The starting design is a 124-residue nanobody that lies against an ArsR family transcriptional regulator, holding it mainly through CDR3.

Target sequence: METFPTPTGDEVLQMLAALGNPHRMRIVAALSEGRNYVSRLAREIGMSRPLLHMHLQRLEAAGLVTGTLELSEGGKAMKYFEVTPFVLHLTPETVADAARTLTDQDESKNETASTTKGAK

Starting nanobody sequence: QVQLQESGGGLVQTGGSLRLSCKASGRTSSILLMAWSRQAPGKQREFVASIIVIDDSTYYSGSVKGRFTVSRDNAKETVYLQMNDLKPEDSAVYYCAAADRSRALIFHRNLDYWGRGTQVTVSS

A model of the two together, with the target as the first chain:
């Protein structure tokens, strides 16, 4: 049996960039305790709702969390987030394997790394 | 290459228990993680539980947390899924799956090796 899609080196890089922030690491930790809606999660973490929403968007774009819109009993729309199950297994070998599929290999691998888009 | 074979499926009444087994063979030393997924007729396959072979850390979907337990024996070739307090919505084909330790990023919906599946049916 074959599995699709296998994450590329670019997806590994995107995942690392998304997790490379203290706020986003704390958000993932909080959601690993259970799904939560934005306003409650913001209170629990001590973060403003606009800032939390921006971080959740970055996590969602990297596939780390999934958002679902639900109606409360009062008819108020609430967006719930939960962690998408994932594992990162980083060794020199797995990093080397992932690097083979980076899309900017021919142009400027070092230049792309030196621009450090993953910096906060 | 790794081969996975599930066993232990069957018919059980609501509230009952069942234990699934998954035996790995082949290059089993290359396995990083083993997992259980399930698929009911007309539904997408969903993640159930996983265990990382290095440290036996476990992860469960919300729908089974507290009722199901994944474990591994000392031989490290077999993974179990203990299913307690079974409900009709737990009826599905259950698949064993595994990820190779060469992968840097693993999503549980996209694993390297898959078994043939075993049917679990929970009657009212």
């Amino acid at each position: 049996m074959e599995t699709f899609p296998t994450p590329t080196g670019d997806e590994v890089l995107q995942m690392l960039a998304a997790l490379g922030n203290p706020h986003r690491m704390r958000i993932v930790a909080a959601l690993s305790e259970g799904r939560n809606y934005v306003s409650r999660l913001a209170r629990e973490i001590g973060m403003s709702r606009p800032l939390l929403h921006m971080h959740l968007q970055r996590l969602e774009a990297a596939g780390l969390v999934t958002g679902t819109l639900e109606l409360s009993e009062g008819g108020k729309a609430m967006k719930y987030f939960e962690v998408t199950p994932f594992v990162l297994h980083l060794t020199p070998e797995t990093v080397a394997d992932a690097a083979r599929t980076l899309t900017d290999q021919d142009e400027s691998k070092n230049e792309t790394a030196s621009t450090t888009k993953g910096a906060k | 290459q790794v081969q996975l074979q599930e066993s232990g499926g069957g018919l059980v009444q609501t509230g009952g228990s069942l234990r699934l087994s998954c035996k790995a063979s082949g290059r089993t030393s290359s396995i990083l993680l083993m997992a259980w997924s399930r698929q009911a007729p007309g539904k997408q396959r969903e993640f159930v539980a996983s265990i990382i072979v290095i440290d036996d850390s476990t992860y469960y979907s919300g729908s089974v947390k507290g009722r199901f337990t994944v474990s591994r024996d000392n031989a490290k070739e077999t993974v179990y899924l203990q299913m307690n307090d079974l409900k009709p919505e737990d009826s599905a084909v259950y698949y064993c799956a595994a990820a190779d330790r060469s992968r840097a990023l693993i999503f549980h919906r996209n694993l390297d090796y898959w078994g043939r599946g075993t049917q679990v049916t929970v009657s009212s």

Residues are numbered sequentially along each chain, without an antibody numbering scheme. All structures and binding effects here are computed estimates that experiments would have to confirm.

CDR3 runs alongside the target's Pro85 to His89 stretch, with the binder's Ala104 and Ile106 pairing backbone to backbone with His89 and Val87. Its Leu105 and Phe107 cover a hydrophobic patch around the target's Pro7 and Met15. From CDR1, Leu32 and Leu33 rest on His89 and Val87, while the binder's Phe47 and Tyr59 meet Pro85.

The first round changes histidine 108 to leucine in CDR3, and the binder is predicted to hold more tightly than the starting design. The histidine lay against the target's Pro85 and Phe86. Leucine keeps both, reaches Val87 and adds a backbone hydrogen bond to Pro85, though the binder's Asn110 loses its bond to the target's Pro5. A nonpolar side chain seems to suit this greasy surface and let the backbone pairing extend. This becomes the current lead.

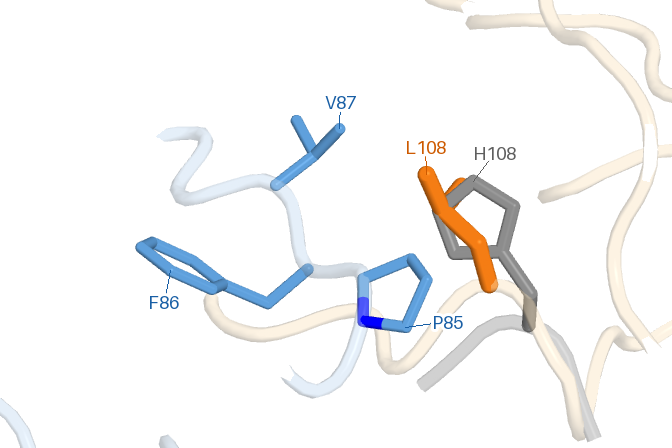
Histidine 108 to leucine beside the target's Pro85, Phe86 and Val87, with the old side chain gray, the new one orange and target residues blue. Each close-up shows one of several predicted models, with close polar atoms joined by dashes; the description keeps to bonds found in a majority of the models.

Round two changes leucine 32 and leucine 33, both in CDR1, to phenylalanine, and the model has the variant badly underperforming the current lead. The leucines rested on the target's His89 and Val87, but the variant cannot be placed reliably. The rings may be too bulky here, though either could be responsible.

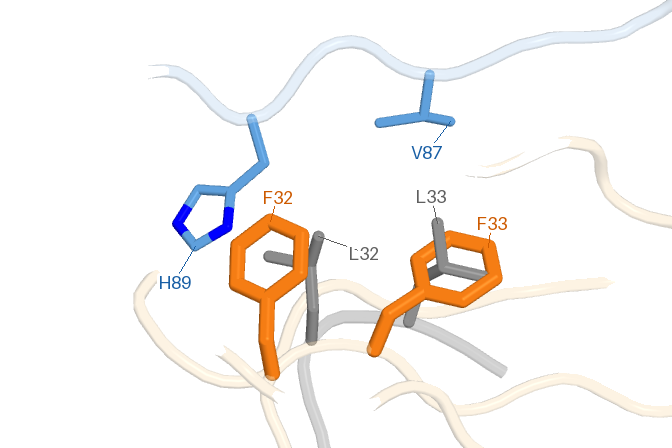
Leucines 32 and 33 to phenylalanine, with the target's Val87 and His89.

Round three combines alanine 104 to proline with phenylalanine 107 to leucine, and predicted binding is greatly diminished. Ala104 sat against the target's Val12 and Thr94, and Phe107 against Pro7, Thr84 and Phe86. No dependable binding arrangement emerges. Proline lacks an amide hydrogen and could disrupt the backbone pairing with His89, while leucine offers less surface than the ring.

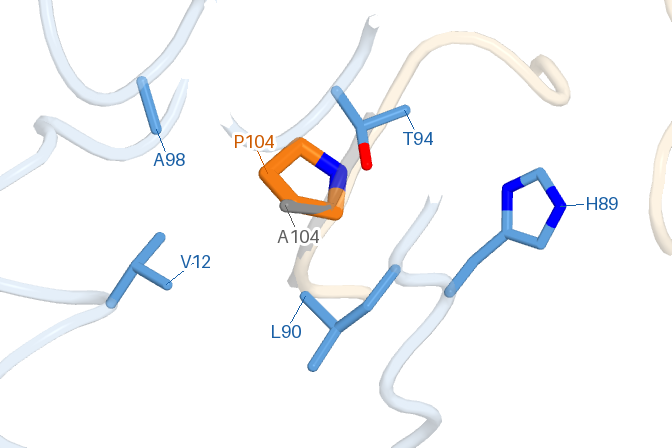
Alanine 104 to proline among the target's Val12, His89, Leu90, Thr94 and Ala98.

Round four pairs phenylalanine 107 to tyrosine with aspartate 112 to serine, a predicted improvement. Tyrosine retains the ring's contacts with the target's Pro7, Thr84 and Phe86 and also meets Met15. Neither aspartate nor serine at 112 touches the target consistently. The ring's fit is a plausible explanation, but removing a charge may matter too. Both mutations join the current lead.

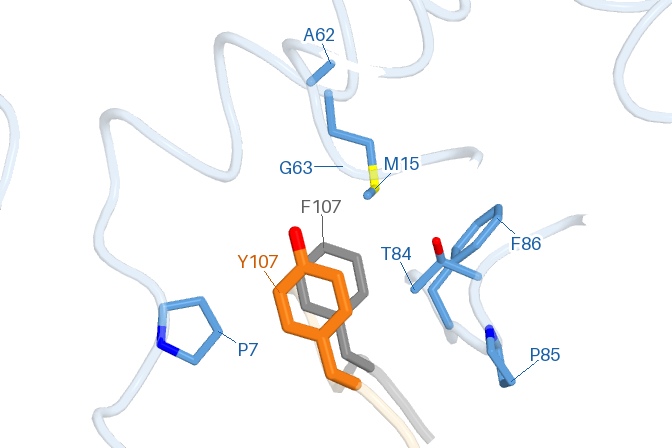
Phenylalanine 107 to tyrosine, with target residues including Pro7, Met15, Ala62 and Phe86.

With leucine 32 to glutamate and leucine 105 to arginine in round five, binding appears much weaker in the model. Leu32 leaned on the target's His89, and Leu105 nestled among Pro7, Glu11, Val12, Met15 and Leu88. The variant has no trustworthy placement. Burying arginine in that largely nonpolar pocket would probably be costly, although the glutamate may also contribute.

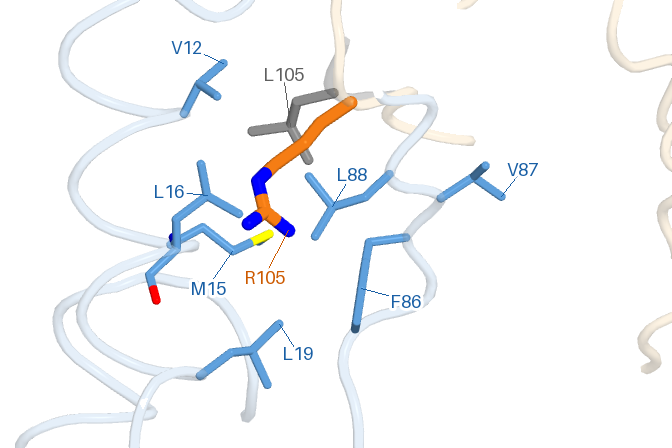
Leucine 105 to arginine, laid onto the earlier design's pose, near the target's Val12, Met15 and Leu88.

Round six changes serine 102 to arginine and arginine 103 to serine, giving a binder expected to be tighter than the current lead. Ser102 only grazed the target's Thr94 and Asp97, whereas Arg102 forms a salt bridge with Asp97, despite the like charge of the target's Arg100 nearby. Position 103 gives up its hydrogen bond to Thr6, and the binder's Tyr107 gains one to the backbone of Ala62. The positive charge looks better spent at 102, though the mutations are not separated. Both are carried forward.

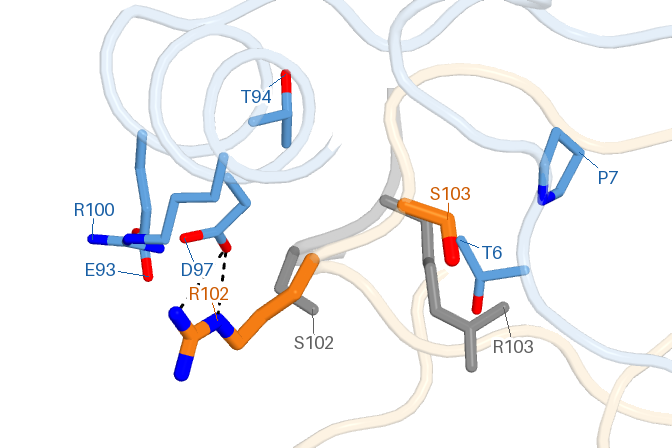
Serine 102 to arginine and arginine 103 to serine, near the target's Thr6, Thr94, Asp97 and Arg100.

Round seven changes only leucine 32 to aspartate, which is computed to underperform the current lead by a wide margin. Leucine's contact with the target's His89 disappears, and so does the backbone hydrogen bond from the binder's Arg101 to that histidine. Leu32 apparently supports this part of the interface in a way a short, charged side chain cannot.

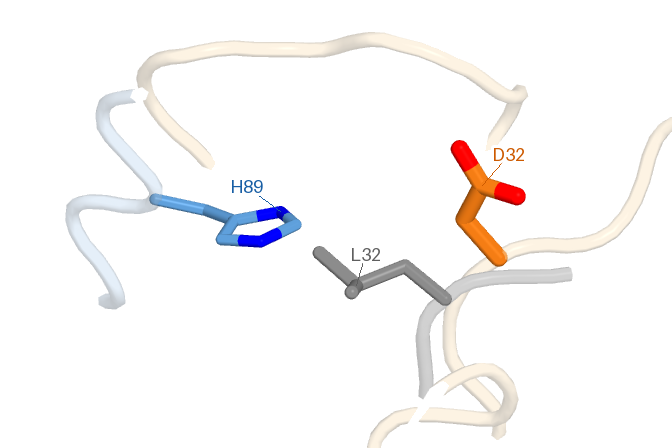
Leucine 32 to aspartate beside the target's His89.

Round eight makes serine 103 to asparagine and leucine 105 to isoleucine, and modelled binding is sharply diminished. Asparagine is as peripheral as serine was. Isoleucine still reaches the target's Pro7, Val12 and Met15, but trades Leu88 for Glu11. The binder's Leu33, Phe47 and Ala104 also lose contacts with Val87, Pro85 and Thr94, respectively. Branching nearer the backbone may keep isoleucine from seating deeply, unsettling the wider interface.

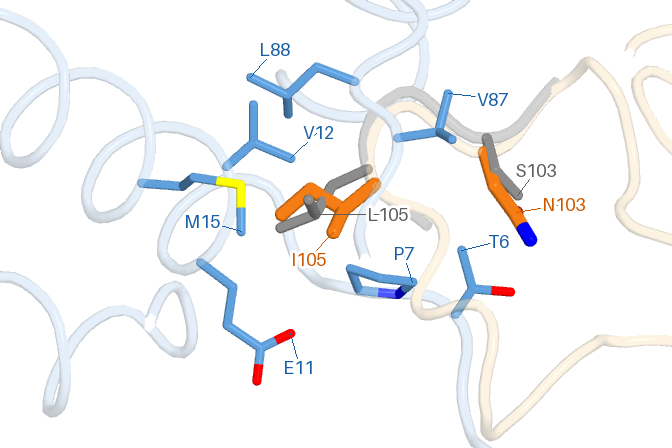
Serine 103 to asparagine and leucine 105 to isoleucine, with target residues including Thr6, Val12, Met15 and Leu88.

Round nine, serine 103 to glutamine with leucine 108 to tyrosine, is a large predicted setback. Glutamine settles against the target's Thr6. Tyrosine keeps Pro85 and Val87 but loses Phe86 and the backbone bond to Pro85. The binder's Tyr107 picks up Phe86, while its Phe47 leaves Pro85. A ring at 108 may fit too awkwardly to preserve the pairing.

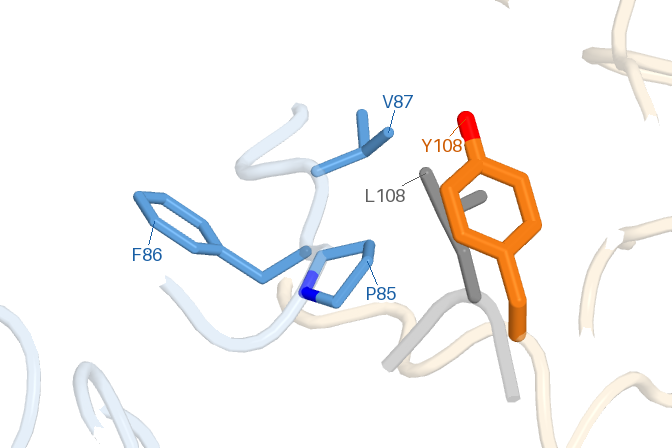
Leucine 108 to tyrosine, with the target's Pro85, Phe86 and Val87.

Round ten restores two starting residues, serine 103 to arginine and leucine 108 to histidine, and computed binding appears far weaker. Arginine lies against the target's Thr6. Histidine retains only its contact with Pro85, without the backbone bond, and the binder's Tyr107 again takes up Phe86. This agrees with the first round's preference for leucine, though the arginine may share the cost.

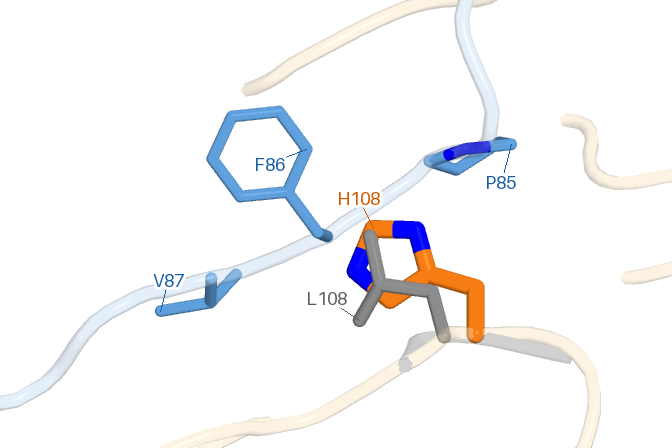
Leucine 108 to histidine, with the target's Pro85, Phe86 and Val87.

Round eleven changes tyrosine 59 to arginine in CDR2 and serine 103 to glycine, and the binder is predicted to be looser. Both positions only skim the target before and after, 59 near Pro85 and 103 near Thr6, His89 and Thr94. The binder's Tyr107 loses its bond to Ala62, while its Trp114 gains contact with Phe4. These contacts explain little, though glycine might make the loop floppier.

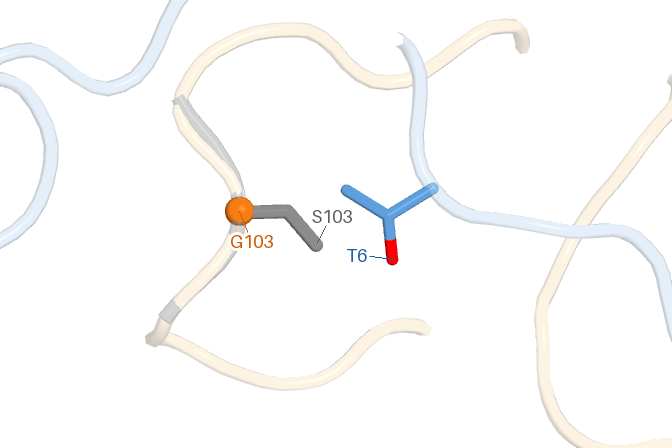
Serine 103 to glycine near the target's Thr6.

Round twelve combines leucine 32 to methionine with serine 112 to valine, and the prediction falls short of the current lead. Methionine still lies on the target's His89, and valine, like serine, just brushes Thr3, Phe4 and Thr6. The binder's Trp114 reaches Phe4, but its Leu33 loses Val87. Methionine may hold CDR1 less precisely than leucine, although valine's part is unknown.

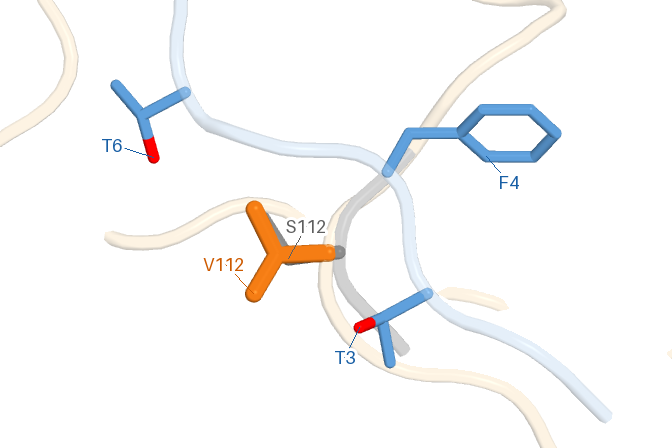
Serine 112 to valine beside the target's Thr3, Phe4 and Thr6.

In round thirteen, alanine 104 to serine and leucine 111 to methionine greatly reduce predicted binding. Serine preserves the backbone bond with the target's His89 and the contact with Thr94, but loses Val12, perhaps because a hydroxyl suits that nonpolar neighbor poorly. Methionine gives up the backbone bond Leu111 made with the target's Phe4, and the binder's Tyr107 loses its bond to Ala62. Either mutation could account for the drop.

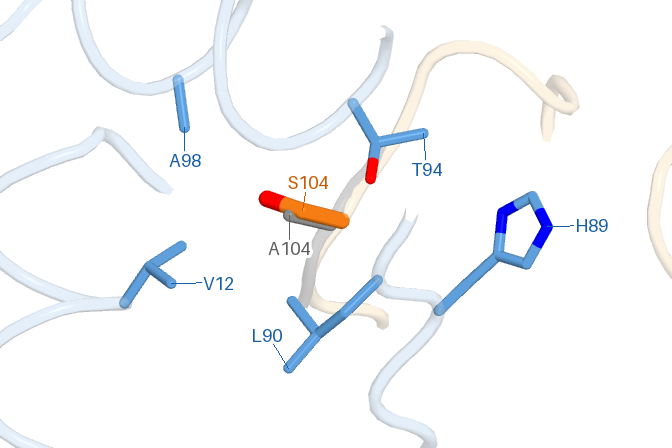
Alanine 104 to serine among the target's Val12, His89, Leu90, Thr94 and Ala98.

Round fourteen, isoleucine 106 to phenylalanine with leucine 108 to isoleucine, is a major setback in the model. Both positions keep their backbone bonds, and Phe106 still lies against the target's Val87. Ile108, however, touches Pro85 without reaching Phe86 or Val87. The binder's Arg102 loses its salt bridge to Asp97, while its Trp114 gains Phe4. Backbone pairing alone seems insufficient when the side chains fit less well.

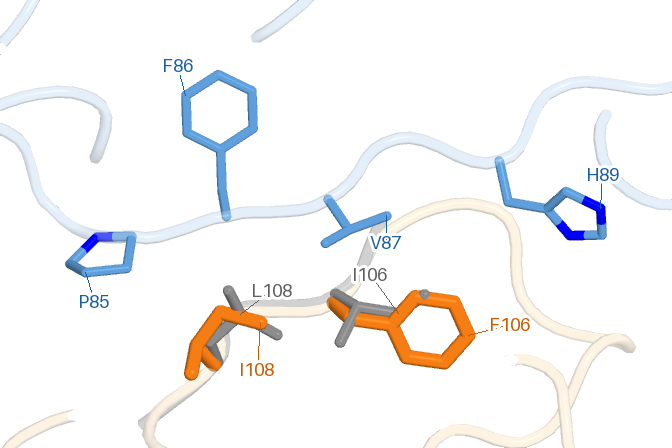
Isoleucine 106 to phenylalanine and leucine 108 to isoleucine along the target's Pro85, Phe86, Val87 and His89.

With arginine 102 to leucine and leucine 108 to valine in round fifteen, predicted binding again appears much diminished. Leu102 touches the target's Glu93 but cannot replace the salt bridge to Asp97. Valine keeps the backbone bond to Pro85 yet, like isoleucine, misses Phe86 and Val87. The binder's Leu33 and Phe47 also lose their contacts. The lost charge and shorter reach may both contribute.

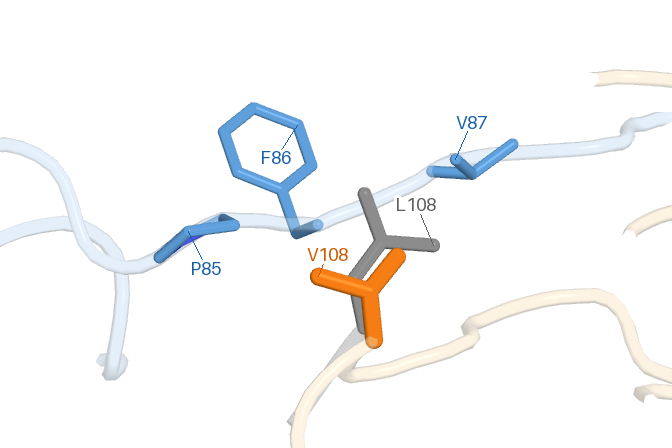
Leucine 108 to valine, with the target's Pro85, Phe86 and Val87.

The best design overall is the lead from round six, carrying Arg102, Ser103, Tyr107, Leu108 and Ser112. It is predicted to bind far better than the start, with a confidently modelled interface in which the framework's Arg45 and Trp114 also engage the target's Glu2.

Final nanobody sequence: QVQLQESGGGLVQTGGSLRLSCKASGRTSSILLMAWSRQAPGKQREFVASIIVIDDSTYYSGSVKGRFTVSRDNAKETVYLQMNDLKPEDSAVYYCAAADRRSALIYLRNLSYWGRGTQVTVSS

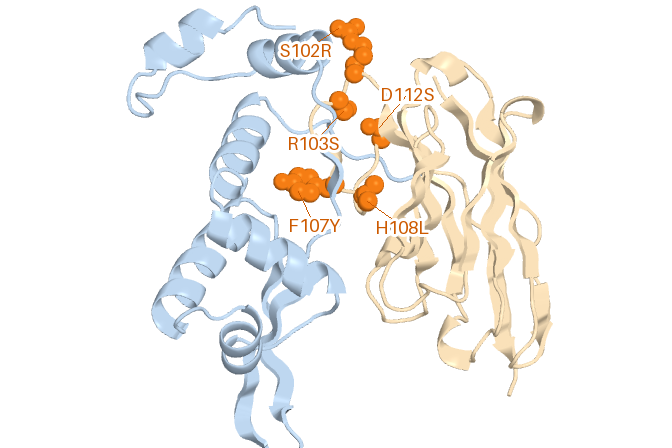
The final complex, with the target pale blue, the binder pale orange and side chains that differ from the start as orange spheres.

For this target, the predictions favor a CDR3 that pairs its backbone with Pro85, Val87 and His89 through binder positions 108, 106 and 104. The favored side chains are a small alanine at 104, leucine at 105 in the pocket by the target's Val12, Met15 and Leu88, isoleucine at 106, tyrosine at 107, and leucine at 108 spanning Pro85 to Val87. Around this core, they favor Arg102 facing the target's Asp97, serine at 103, and leucines at 32 and 33 covering His89 and Val87. They argue against charge at 32 or 105, proline or serine at 104, extra bulk in CDR1, and rings or beta-branched residues at 108. Most of these preferences come from paired mutations, so the firmest are leucine over histidine at 108 and leucine over aspartate at 32.